The target is a carrier domain-containing protein from Actinomycetes, possibly just one domain of the full protein.

Target sequence: MASAPWNETFETALRRGLPGLPAGEALPADVPLDAYGLDSLALIGVVGALETAFGVGLTGRVTVPVRTLTARLLWRAVETARRADGDDGRAGGAGTPGPSPWALA

The starting design is a 79-residue helical minibinder: MSEKLRRHLESMRRKAKERGISKEELKRRLRHLIAKGGESLIYILRDEGFTEKELEEVRPTLIEDVKEFIREIEASPHN

The predicted pose of the binder on its target:
Amino acid sequence: MASAPWNETFETALRRGLPGLPAGEALPADVPLDAYGLDSLALIGVVGALETAFGVGLTGRVTVPVRTLTARLLWRAVETARRADGDDGRAGGAGTPGPSPWALA
Amino acid sequence: MSEKLRRHLESMRRKAKERGISKEELKRRLRHLIAKGGESLIYILRDEGFTEKELEEVRPTLIEDVKEFIREIEASPHN
């Protein structure tokens, strides 16, 4: 984890929404992604890809403006969703948590 | 559908065309957003400068408005 706090699956999905980031350059953790062309349309695609790749729900977990969204913050949303899904599934039959999409939006 | 919402959705469609995103992929993204109850779209609209008052005005019909927009895309021979 010396250069990136995320895994290759995340990076692959995110790079597809960043036409301004050359394939040979490292994805910086703390640069606003709109510097690489991320906008609403690209973000929708990236979020959908991440939800599919990680088997998680990201609805309402990306809470910063698109103009200030960074790779670190997006990965944090994925991590949070993975932990919530794992916690929710830890009992194997416990009630489903009640995510509140409205509360995070 | 509100005029501001339509302009936003039309802007997305124009950008998708410019970027070579197929109309099928655009429809898939929009369907995914509304399947979650529209909250991801609300987040995006807030980021695009919708005030909380404007968001409350669009919220009651948002899902139906996006579904109608998807049908407009389906009726078009181009993305």

The site centers on a helical stretch of the target from S40 to T52, which includes the hydrophobic L41, I44 and V47. The acidic D39 lies just before it, and a mostly loop segment from V56 to V66 runs nearby. All structures and outcomes here are computed, and none has been checked by experiment.

## Position 8

What does H to F at position 8 do in the binder's first helix? It is predicted to be helpful, and the variant becomes the baseline, the design that the next mutations are made on and compared with. Both rings only graze target S40, so local contacts do not explain the gain. Elsewhere, binder D47 picks up a salt bridge and a backbone hydrogen bond with target R67.

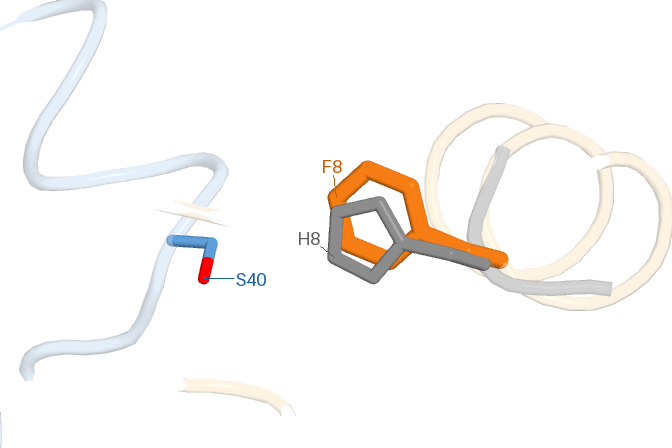
H to F at position 8 beside target S40, with the old side chain gray, the new one orange and target residues blue. Only one of the repeated predictions is pictured each time, with dashes for its possible hydrogen bonds; only those that persist from model to model count as bonds in the text.

## An acid at position 29

How does R to E at position 29, in the second helix, fare? The predicted effect is negative, so R29 stays. Arginine hydrogen-bonds to the backbone of target L41 and rests against target I44 and G45. Glutamate cannot donate that bond and keeps only the I44 contact. Binder D47 also loses its links to target R67.

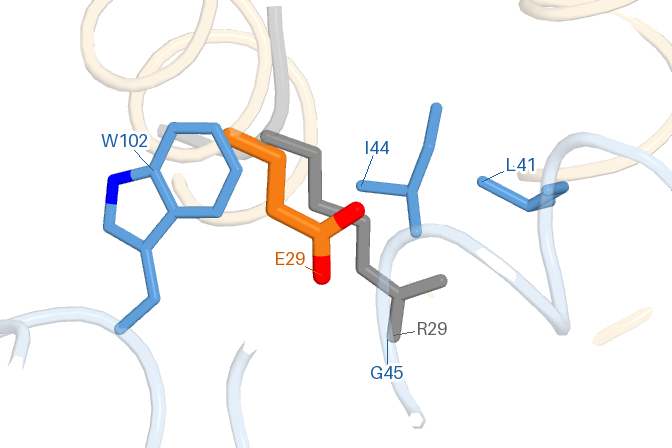
R to E at position 29, with target L41, I44, G45 and W102.

## A hydrophobe at position 29

What about R to L at position 29? This is expected to reduce affinity, and the baseline stands. Leucine touches target I44 and W102, but the bond to target L41 and the links to target R67 disappear again. Hydrophobic contact apparently does not make up for arginine's reach and hydrogen bonding.

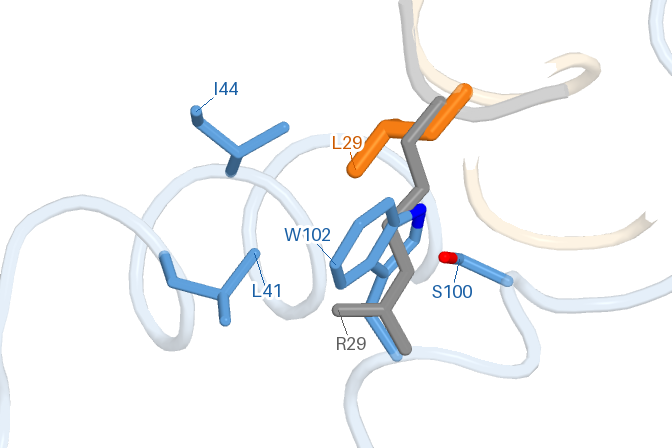
R to L at position 29, with target L41, I44, S100 and W102.

## Positions 8, 29 and 48

What happens with F to Y at position 8, R to M at position 29 and E to K at position 48? The combination is predicted to be severely deleterious and is dropped. No reliable bound arrangement emerges. Binder R29 and E48 hydrogen-bond to target L41 and S40 in the baseline, so replacing them may contribute, but no single mutation can be blamed.

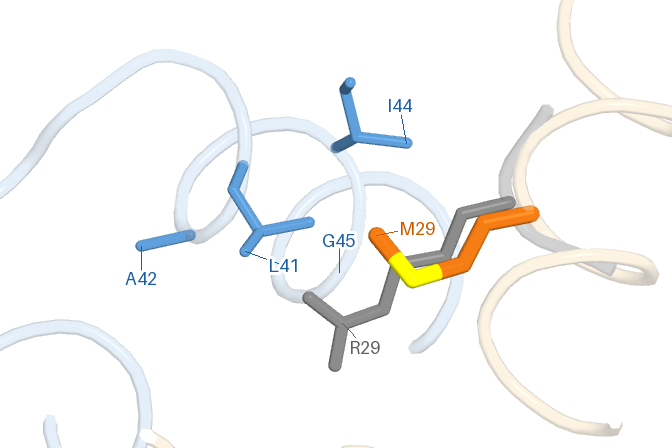
R to M at position 29, overlaid on the baseline's pose near target L41, A42, I44 and G45.

## Position 40

Does S to F at position 40, in the third helix, change anything? It is predicted to stabilize the complex and is carried forward. The serine only brushes target T59, whereas phenylalanine lies against target I44, V47 and T59. Covering this largely nonpolar patch probably outweighs the loss of binder D47's links to target R67.

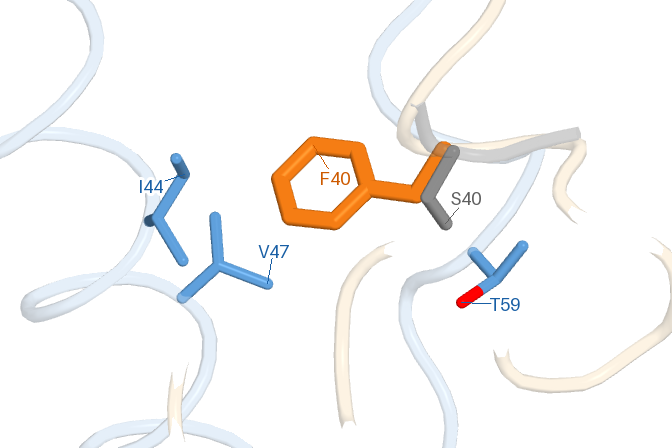
S to F at position 40, with target I44, V47 and T59.

## Position 12

How does the first helix take M to L at position 12? The mutation is predicted to be neutral, and the baseline keeps methionine. Methionine contacts target L41 and I44, while leucine here reaches only L41. Either hydrophobic side chain seems adequate.

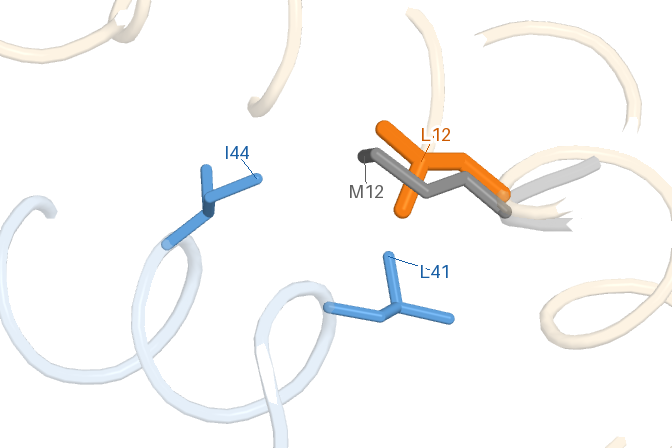
M to L at position 12, with target L41 and I44.

## Positions 12, 15 and 39

What if M to L at position 12 comes with K to R at position 15 and E to G at position 39? Together they are expected to enhance affinity, and all three enter the baseline. Binder L12 contacts target L41 and I44, as methionine does. Binder R15 preserves lysine's salt bridge to target D39 and adds a hydrogen bond to target S40 and contact with target L41. In the third helix, glycine skims target T59, replacing a glutamate with no steady partner. Arginine's extra interactions are a plausible cause, though no variant isolates that mutation.

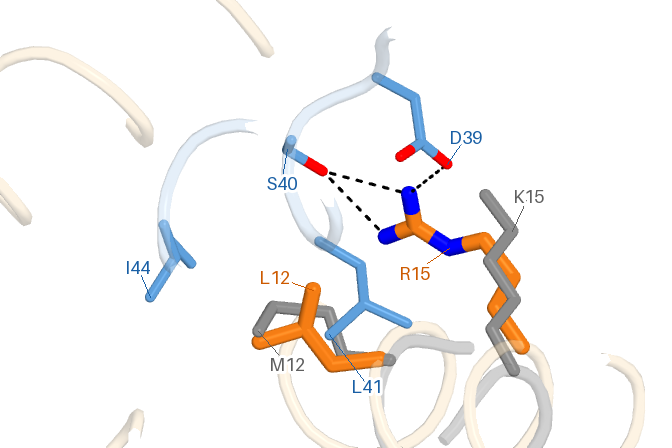
M to L at position 12 and K to R at position 15, with target D39, S40, L41 and I44.

## Position 15

What follows from R to F at position 15? It is predicted to be very harmful, so R15 remains. The ring sits against target D39 and L41 but offers neither the salt bridge nor the hydrogen bond to target S40. Binder R19, I44 and D47 also lose contacts. A nonpolar ring is likely a poor neighbor for the target's carboxylate.

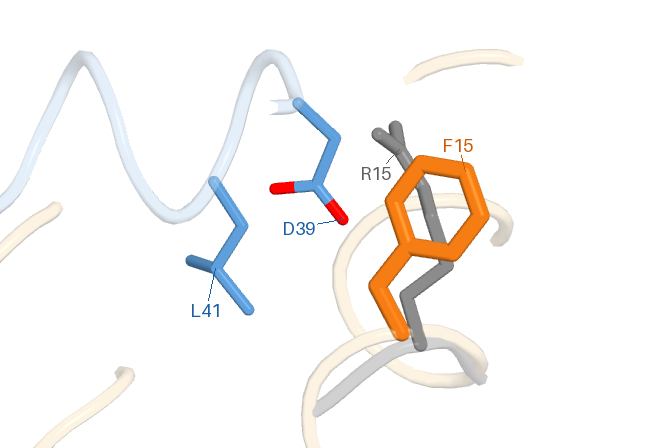
R to F at position 15, with target D39 and L41.

## Position 21

How does I to W at position 21, in the loop after the first helix, turn out? It is predicted to strongly destabilize the complex and is set aside. Both side chains touch target L41, but with tryptophan binder R29 loses its bond to that residue's backbone. Binder F8 and D47 lose contacts too, despite new packing on target I44. The bulky ring may shift the whole interface.

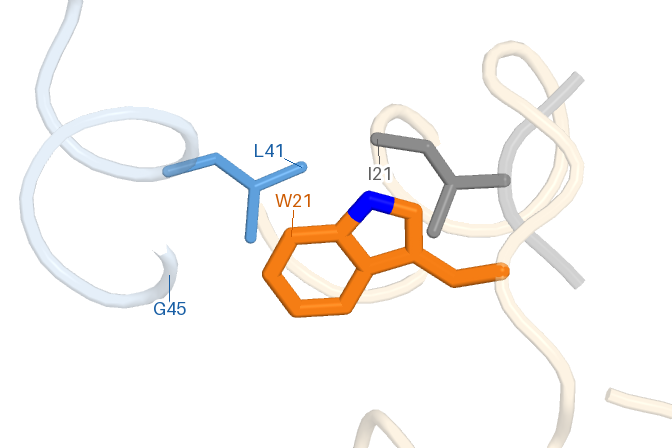
I to W at position 21, with target L41 and G45.

## Positions 29, 32 and 36

What comes of R to L at position 29, H to R at position 32 and K to R at position 36? The predicted effect of these second-helix mutations is negative, and none is kept. Binder R32 turns histidine's hydrogen bond with target E51 into a salt bridge and adds a bond to target T52. Binder R36 loses lysine's faint contacts with target E51 and V56, while L29 again gives up the bond to target L41. That fits the earlier leucine result, although the effects cannot be separated here.

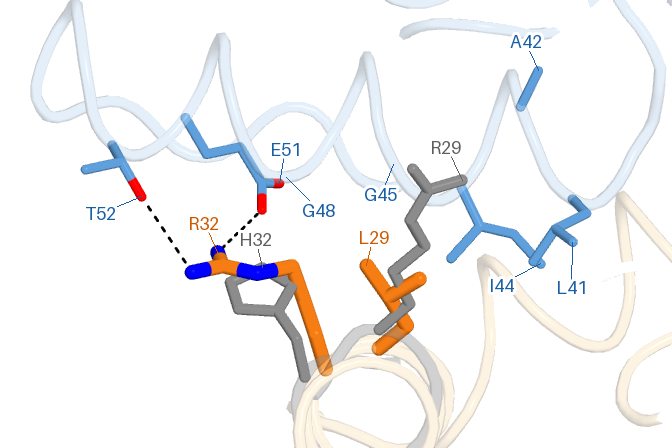
H to R at position 32 and R to L at position 29, with target residues including L41, I44, E51 and T52.

## Positions 8, 12 and 26

How do F to H at position 8, L to R at position 12 and L to I at position 26 work together? They are expected to reduce affinity sharply, and the baseline is unchanged. The variant cannot be placed on the target with confidence. In the baseline, binder F8 touches target S40, L12 meets target L41 and I44, and L26 grazes target L41. A charge against that hydrophobic surface may be costly, but the variant also undoes the earlier gain at position 8.

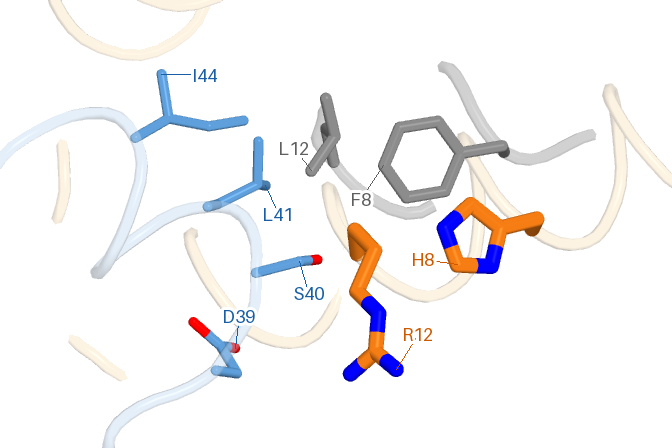
L to R at position 12 and F to H at position 8, with target D39, S40, L41 and I44.

## Position 33

What does L to Q at position 33 do in the second helix? It is predicted to be beneficial and joins the baseline. Leucine presses on target I44, whereas glutamine only skims target I44, V47, G48 and E51. Meanwhile, the binder's own L41 and I44 gain contact with target I44. The benefit may therefore be indirect, with glutamine letting the third helix settle against the target.

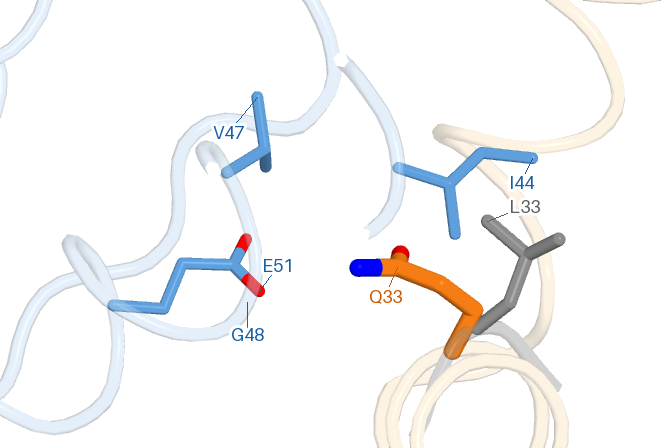
L to Q at position 33, with target I44, V47, G48 and E51.

## Position 40 again

What is the effect of F to L at position 40? It is predicted to be harmful, so phenylalanine stays. The ring spans target L43, I44, V47 and V62, while leucine reaches only I44 and V47. Binder I44 picks up target L43, but the patch still seems to prefer the larger side chain at position 40.

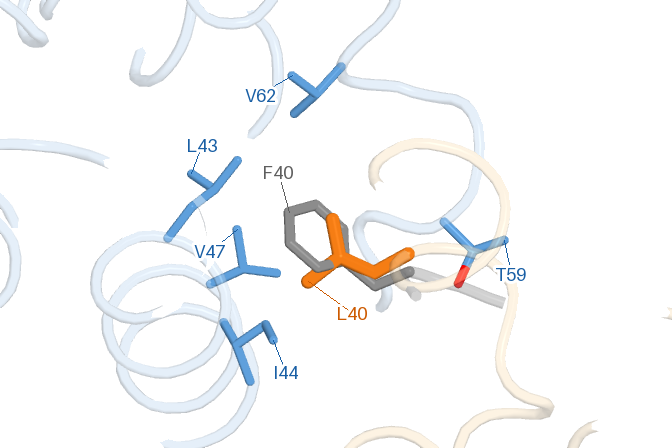
F to L at position 40, with target L43, I44, V47, T59 and V62.

## Position 43

How does the third helix respond to Y to M at position 43? The predicted effect is strongly negative, and tyrosine is retained. It lies against target V62 and V66 and hydrogen-bonds to the backbone of target V64. Methionine keeps only the V62 contact, suggesting that the ring and hydroxyl together suit this segment.

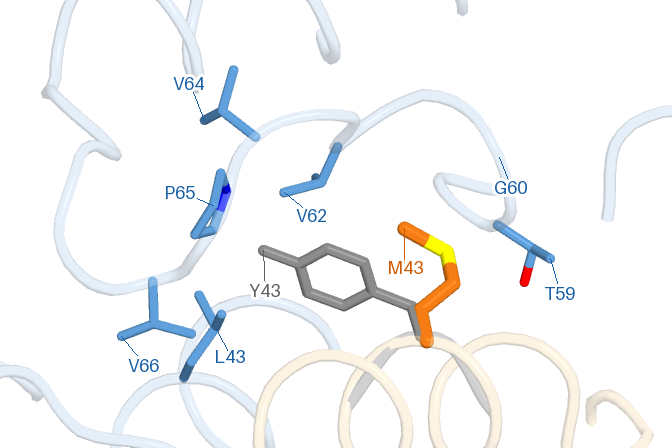
Y to M at position 43, with target residues including V62, V64 and V66.

## Position 47

And D to F at position 47, one turn along the helix? It is predicted to be highly deleterious and is not adopted. Aspartate contacts target P65 and V66 and hydrogen-bonds to the V66 backbone. Phenylalanine keeps the packing and adds target V64 but cannot make the bond, and binder F40 loses target V62. The polar link appears to be worth more than extra nonpolar contact.

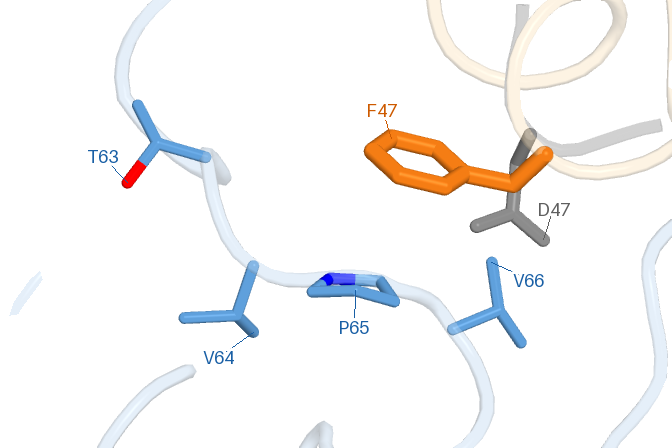
D to F at position 47, with target T63, V64, P65 and V66.

## Position 16

Does A to T at position 16, in the first helix, make a difference? It is predicted to be harmless but brings no clear gain, so alanine stays. Both residues make only glancing contact with target L41. Binder I21 loses its contact with that residue at no evident cost.

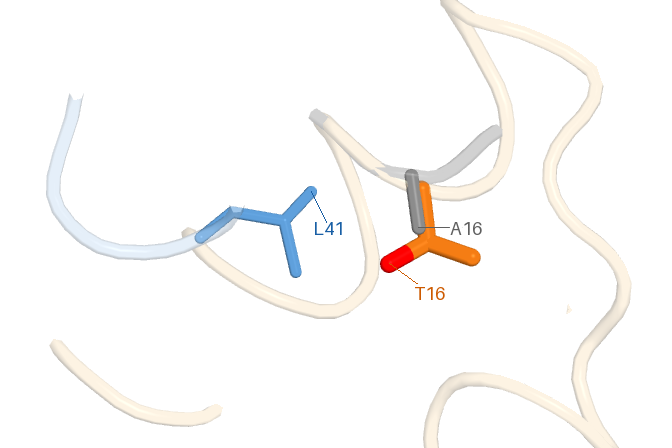
A to T at position 16, with target L41.

## Position 39

What does G to R at position 39 bring? It is predicted to destabilize the complex, and glycine remains. Arginine rests on target T59, which glycine hardly reaches, but binder F40 loses target V62. The long side chain may disturb its neighbor's fit.

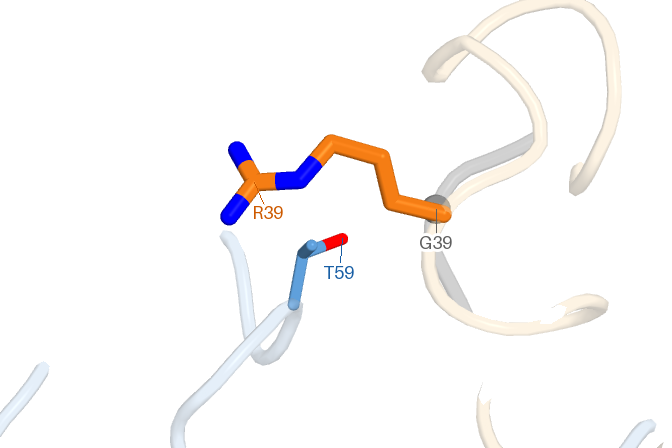
G to R at position 39, with target T59.

## What this target wants

The best design overall is the baseline reached with L to Q at position 33, and it is predicted to bind far better than the start. It carries F8, L12, R15, Q33, G39 and F40.

Final sequence: MSEKLRRFLESLRRRAKERGISKEELKRRLRHQIAKGGGFLIYILRDEGFTEKELEEVRPTLIEDVKEFIREIEASPHN

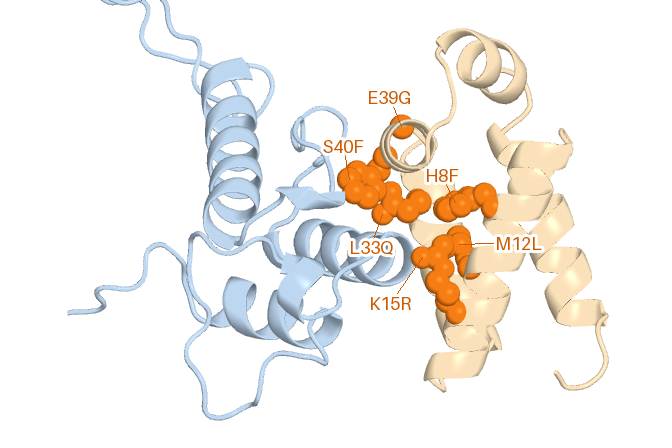
The final complex, with the target pale blue, the binder pale orange and side chains that differ from the start as orange spheres.

The predictions favor hydrophobic cover for target L41, L43, I44, V47 and V62, supplied by binder L12, I21, F40, L41 and I44. Position 40 does best with an aromatic ring, while position 12 accepts leucine or methionine. Phenylalanine at 8, glutamine at 33 and glycine over arginine at 39 are also favored, for less certain reasons.

Around that center, the predictions favor specific polar partners. Binder R15 and R19 pair with target D39, and binder R29, Y43 and D47 hydrogen-bond to the target backbone at L41, V64 and V66. Binder H32 and E48 add bonds to target E51 and S40, though neither is tested alone. The modelled results argue against trading the polar bonds at positions 15, 29, 43 and 47 for hydrophobic contact, putting an acid at 29, or crowding position 21 with tryptophan.